# Nanobody replacements against a DUF1488 family protein

The target was a DUF1488 family protein from Burkholderiaceae, possibly a single domain of it. Its site combined a patch of β-strands, bearing aliphatic and aromatic side chains, with the adjoining loops.

Target sequence: MDSTVDSVTGEQIQFTPAIYSEDDGVLFSAYDTSFGYHAFALSYEAACEHLGARNQEREQVLLAFQLNHPRIARAIRTKALPADGRRVVLEAADFA

Starting nanobody: EVQLVESGGGLVQAGGSLRLSCVASGIGGGLPMTAWYRQPPGNERDWVATIFGDTTIFADSVKGRFTVSRDNAKNTLYLQMNSLEPEDTATYYCWDNLREIWGQGTLVTVSS

Every structure and binding outcome here was computed, not measured. Numbering runs sequentially along each chain, without an antibody scheme. Each mutant was built from and compared with the reference, the best design up to that point.

## Mutant 1

The binder received leucine in place of Gly53 (CDR2), which had no steady contact, and glutamine in place of Glu100 (CDR3), which formed a salt bridge with target Arg87. Predicted affinity rose, and this became the reference. Leu53 reached target Ile19, while Gln100 stayed against Arg87 without the charge pairing. Covering hydrophobic Ile19 plausibly helped, though this pair could not separate the two effects.

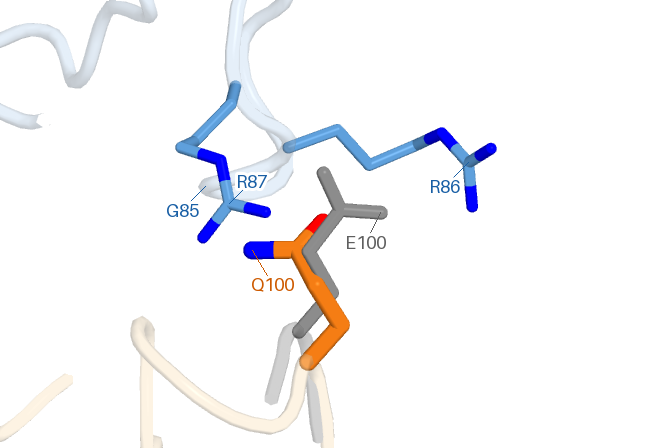
Glutamine in place of Glu100 near target Arg86 and Arg87, with the old side chain gray, the new one orange and the target blue. These views use one predicted model apiece and draw its polar contacts as dashes; the text goes by what most predictions agree on, which may be fewer bonds.

## Mutant 2

Next came glycine in place of Thr50, which lay against target Tyr37, and glutamine in place of Leu53, which covered target Ile19. The pair was expected to hurt. Gly50 only grazed Tyr37, and Gln53 only brushed target Pro17 and Ile19. Either loss of packing could have been responsible.

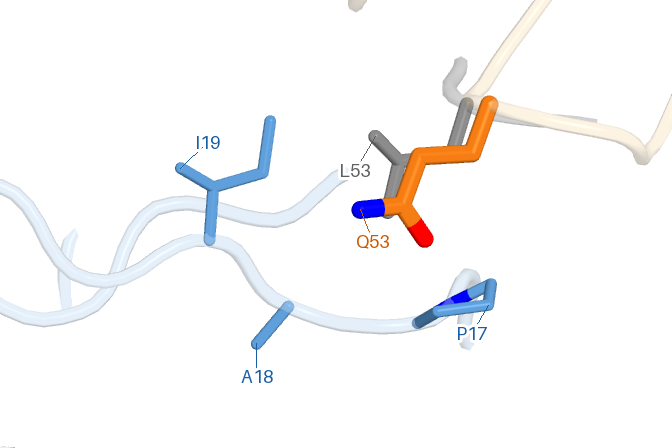
Glutamine in place of Leu53, with target Pro17, Ala18 and Ile19.

## Mutant 3

This mutant had tyrosine in place of Phe52, whose CDR2 ring touched target Thr16, Pro17, Ala18, Ile19 and Phe28. Predicted affinity fell sharply, and the binder could not be placed reliably. Tyrosine adds only a hydroxyl, so this largely nonpolar niche may have lacked room or a partner for a polar group at the ring's tip.

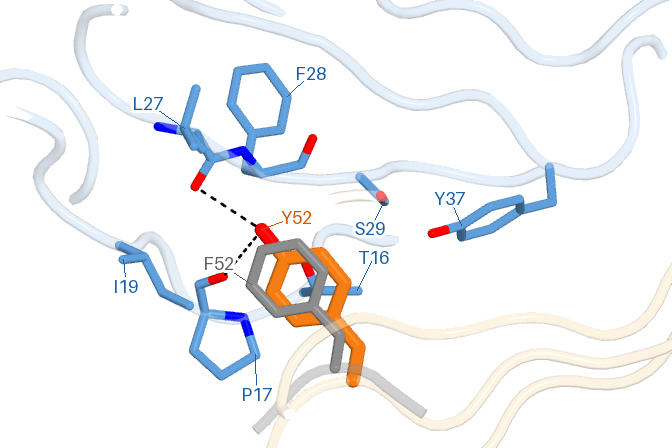
Tyrosine in place of Phe52 among target Thr16, Pro17, Ile19 and Phe28.

## Mutant 4

Threonine in place of Phe52 removed that same ring, and isoleucine in place of Asn97 changed a CDR3 residue that touched target Arg87 and hydrogen-bonded to it through the backbone. Together they were expected to hurt badly. No dependable pose emerged. Threonine was probably too small for the niche, but isoleucine's share was unknown.

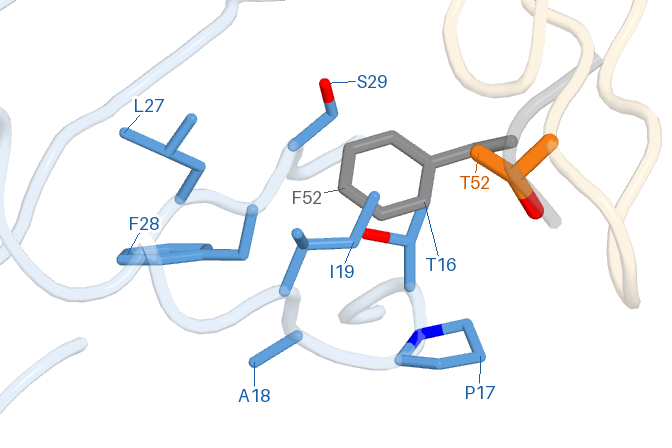
Threonine in place of Phe52, laid onto the reference pose near target Thr16 to Ile19.

## Mutant 5

Here the binder carried threonine in place of Ile57, which rested on target Tyr37, and aspartate in place of Leu98, which skimmed target Leu27 and Arg87. Predicted affinity fell. The binder adopted a different pose, with Thr57 hardly reaching Tyr37. Asp98 touched target Ile19 and hydrogen-bonded to Thr16, Ser29 and, through its backbone, Arg87. Those bonds may not have repaid the lost packing and the cost of taking a carboxylate out of water.

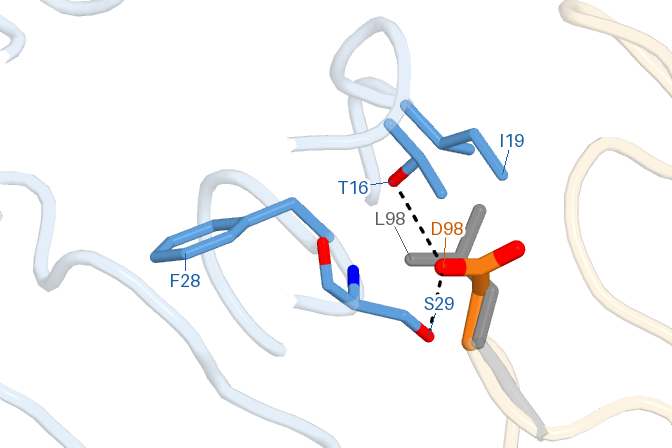
Aspartate in place of Leu98 near target Thr16, Ile19 and Ser29, with the old binder laid onto the new pose.

## Mutant 6

Asparagine in place of Thr50, the neighbor of target Tyr37, was combined with leucine in place of Phe52, the ring beside target Pro17 and Ile19. A steep fall in predicted affinity followed, leaving the binding mode uncertain. Leucine is hydrophobic but lacks a flat aromatic face, which might have mattered, although asparagine could also have contributed.

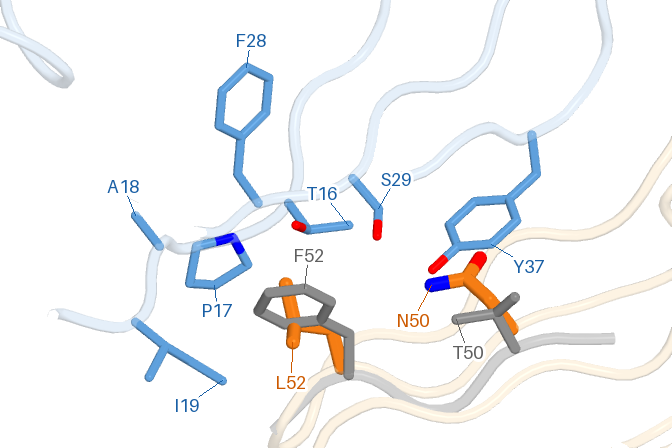
Leucine in place of Phe52 and asparagine in place of Thr50, with target Pro17, Ile19, Phe28 and Tyr37.

## Mutant 7

The sole replacement was isoleucine in place of Thr50, against target Tyr37. It was expected to hurt. Ile50 kept that contact, but the pose shifted: framework Trp47 left target Tyr31 and Tyr37, and binder Met33 traded target Leu27 for Thr16 and a backbone hydrogen bond to Tyr37. Threonine's size and polarity seemed to suit the spot better than extra hydrophobic bulk.

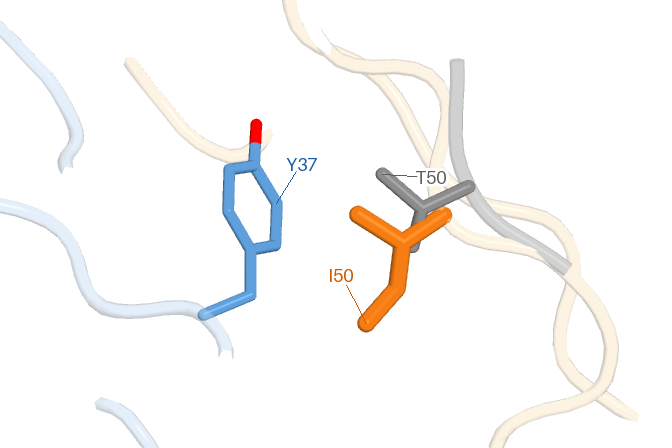
Isoleucine in place of Thr50 beside target Tyr37, with the old binder laid onto the new pose.

## Mutant 8

Leucine in place of Phe52, in the niche by target Ile19, now accompanied tyrosine in place of Asn97, next to target Arg87. Predicted affinity dropped heavily, and no trustworthy complex was obtained. Losing the ring at 52 could have been enough, so this said little about tyrosine at 97.

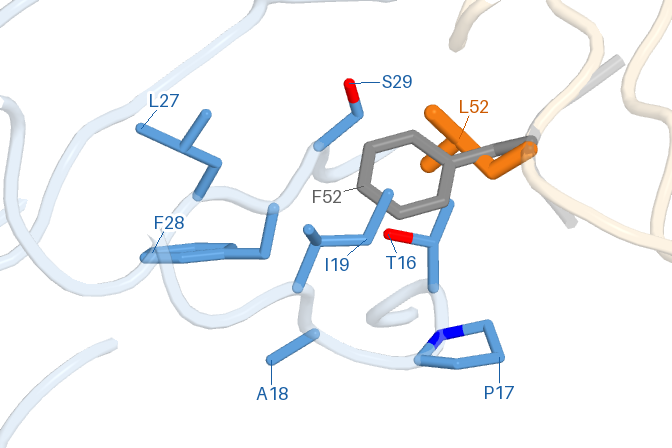
Leucine in place of Phe52, laid onto the reference pose near target Pro17, Ile19 and Phe28.

## Mutant 9

Phenylalanine in place of Leu53 altered the side chain lying over target Ile19. This was expected to hurt severely. The binder found no well-defined position, leaving no contacts to explain why.

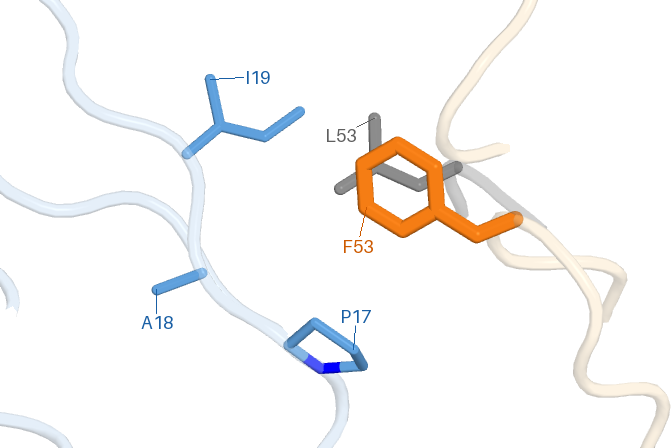
Phenylalanine in place of Leu53, with target Pro17, Ala18 and Ile19.

## Mutant 10

This mutant combined glutamine in place of Phe52, which spanned target Thr16 to Ile19 and Phe28, with tyrosine in place of Leu53, also on Ile19. Predicted affinity fell. Gln52 hydrogen-bonded to target Thr16 and the Pro17 backbone but no longer reached Ile19 or Phe28, and binder Thr55, Ile57 and Trp95 lost contacts. Tyr53 lay on Ile19, so a ring could fit there, at least beside glutamine. The new hydrogen bonds may have partly offset the missing phenylalanine.

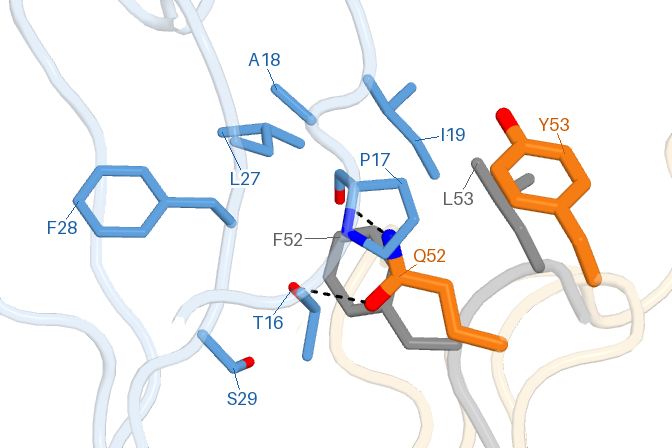
Glutamine in place of Phe52 and tyrosine in place of Leu53, near target Thr16, Pro17 and Ile19.

## Mutant 11

The replacements were glycine in place of Met33 (CDR1), which touched target Ile19 and Leu27, and aspartate in place of Gln100, which leaned on target Arg87. Predicted affinity fell a long way, with no convincing pose. Stripping away methionine's hydrophobic side chain was a plausible cause, as was the shorter, charged residue at 100.

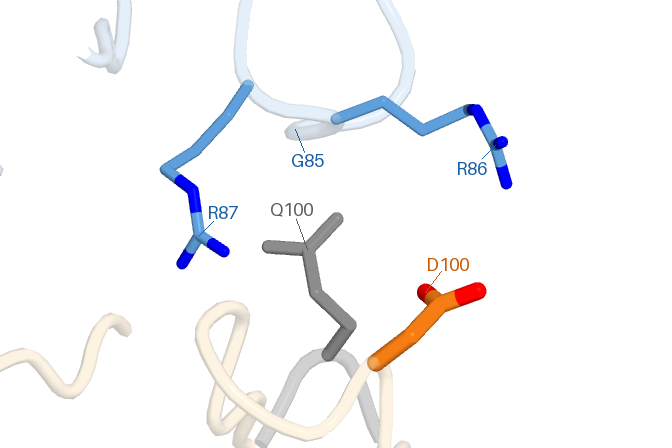
Aspartate in place of Gln100, laid onto the reference pose near target Arg86 and Arg87.

## Mutant 12

Leucine in place of Phe52, by target Ile19 and Phe28, was paired with phenylalanine in place of Asn97, by target Arg87. The combination was expected to hurt greatly, and the binder's placement was unresolved. Leu52 had now fared poorly with different partners, which cast suspicion on it without isolating it.

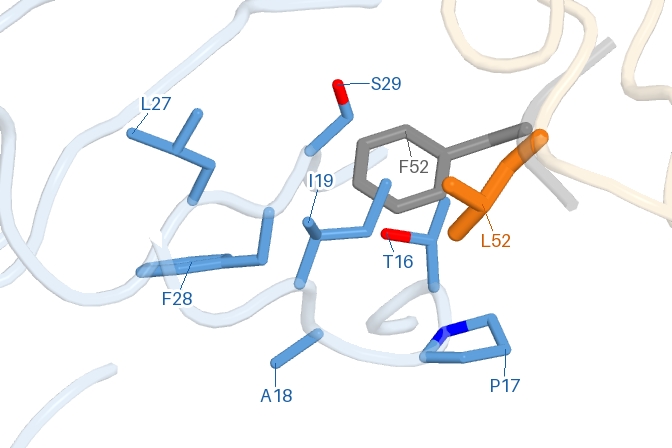
Leucine in place of Phe52, laid onto the reference pose beside target Thr16 to Ile19.

## Mutant 13

Phenylalanine in place of Leu98 enlarged a residue that only skimmed target Leu27 and Arg87. Predicted affinity fell. The ring settled against target Ile19 and Leu27, while binder Asp60 lost a hydrogen bond to target Tyr31. The contacts did not clearly explain the result, but as with Asp98, touching more of the target brought no predicted gain.

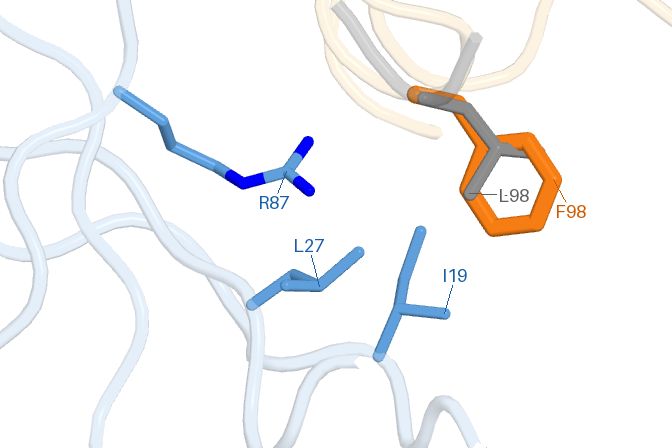
Phenylalanine in place of Leu98, with target Ile19, Leu27 and Arg87.

## Mutant 14

Leucine in place of Thr55 changed a CDR2 residue resting on target Pro17. It was expected to help, and the mutant became the reference. Leu55 lay against target Thr16 instead, and binder Ile57 picked up target Tyr31, which binder Trp47 and Asp60 released. The longer nonpolar side chain probably fitted this edge of the site better.

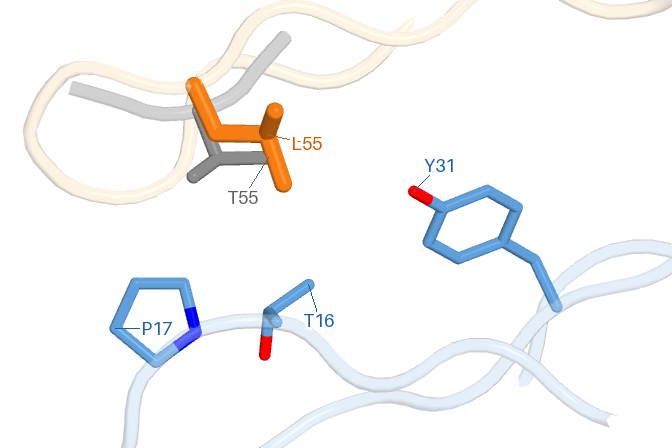
Leucine in place of Thr55, with target Thr16, Pro17 and Tyr31.

## Mutant 15

The binder next took glutamate in place of Asn97, whose backbone hydrogen-bonded to target Arg87. Predicted affinity rose, so this replacement was carried forward too. Glu97 kept that bond, hydrogen-bonded to target Ser29 and Tyr37, and nestled against Tyr37 and Ala39. Binder Leu98 and Trp102 gained hydrogen bonds to target Arg87 and Asp84, though some hydrophobic contact from CDR1 was lost. Glutamate's extra length likely brought its carboxylate within reach of the Ser29 and Tyr37 hydroxyls.

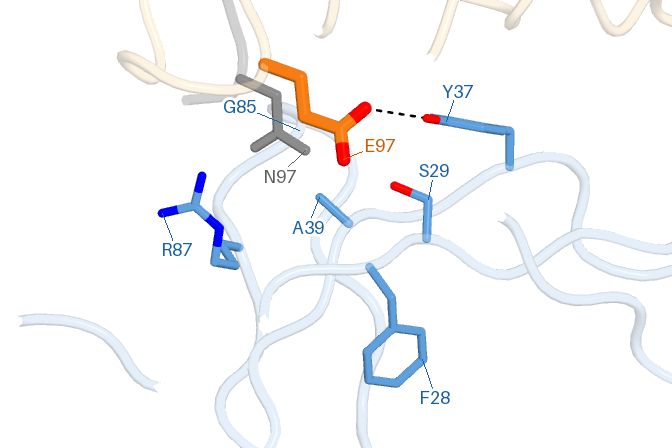
Glutamate in place of Asn97, with target Ser29, Tyr37, Ala39 and Arg87.

## Mutant 16

Glutamate in place of Gln100 restored the starting residue where glutamine touched target Arg86 and Arg87 and hydrogen-bonded to the Arg87 backbone. Predicted affinity fell. Glu100 kept the hydrogen bond and regained the salt bridge, but no longer packed against the arginines. The charge pair apparently did not make up for that loss, and having Glu97 nearby may have added repulsion.

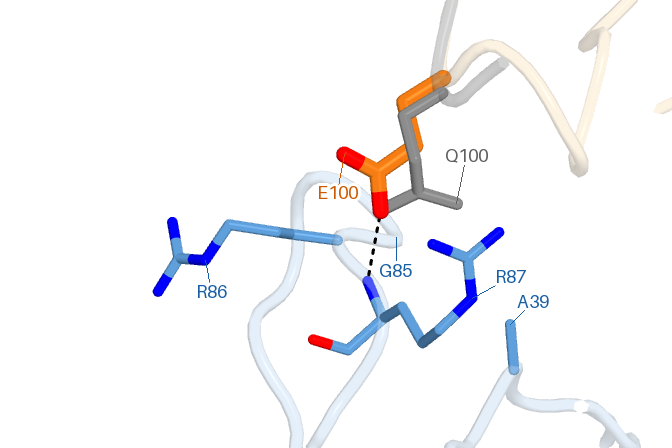
Glutamate in place of Gln100, with target Gly85, Arg86 and Arg87.

## What the target wanted

Mutant 15 was the best overall, carrying Leu53, Leu55, Glu97 and Gln100. Its predicted affinity was far above that of the starting design, although its modelled interface was only moderately confident.

Final nanobody: EVQLVESGGGLVQAGGSLRLSCVASGIGGGLPMTAWYRQPPGNERDWVATIFLDLTIFADSVKGRFTVSRDNAKNTLYLQMNSLEPEDTATYYCWDELRQIWGQGTLVTVSS

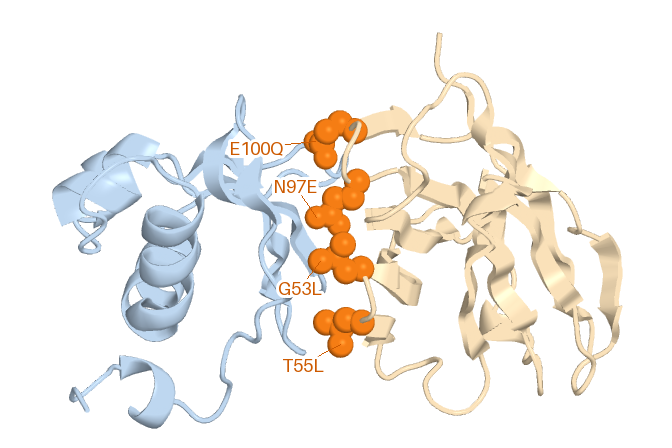
The final complex, with the target pale blue, the binder pale orange and side chains differing from the start as orange spheres.

The predictions favored hydrophobic cover for the target's Thr16 to Ile19 stretch: binder Phe52 at the center, Leu53 and Met33 over Ile19, and Leu55 against Thr16. Around target Tyr37 they favored a small threonine at binder position 50, alongside Trp47 and Ile57. In CDR3 they favored glutamate at 97 for target Ser29 and Tyr37, leucine at 98, and neutral glutamine at 100 against target Arg86 and Arg87.

Above all, they argued against replacing binder Phe52, since every mutant lacking it had lower predicted affinity. Single replacements also argued against phenylalanine at 53 or 98, isoleucine at 50, and glutamate at 100, despite its salt bridge. The case for keeping Met33 and Ile57 was less certain, resting only on paired replacements.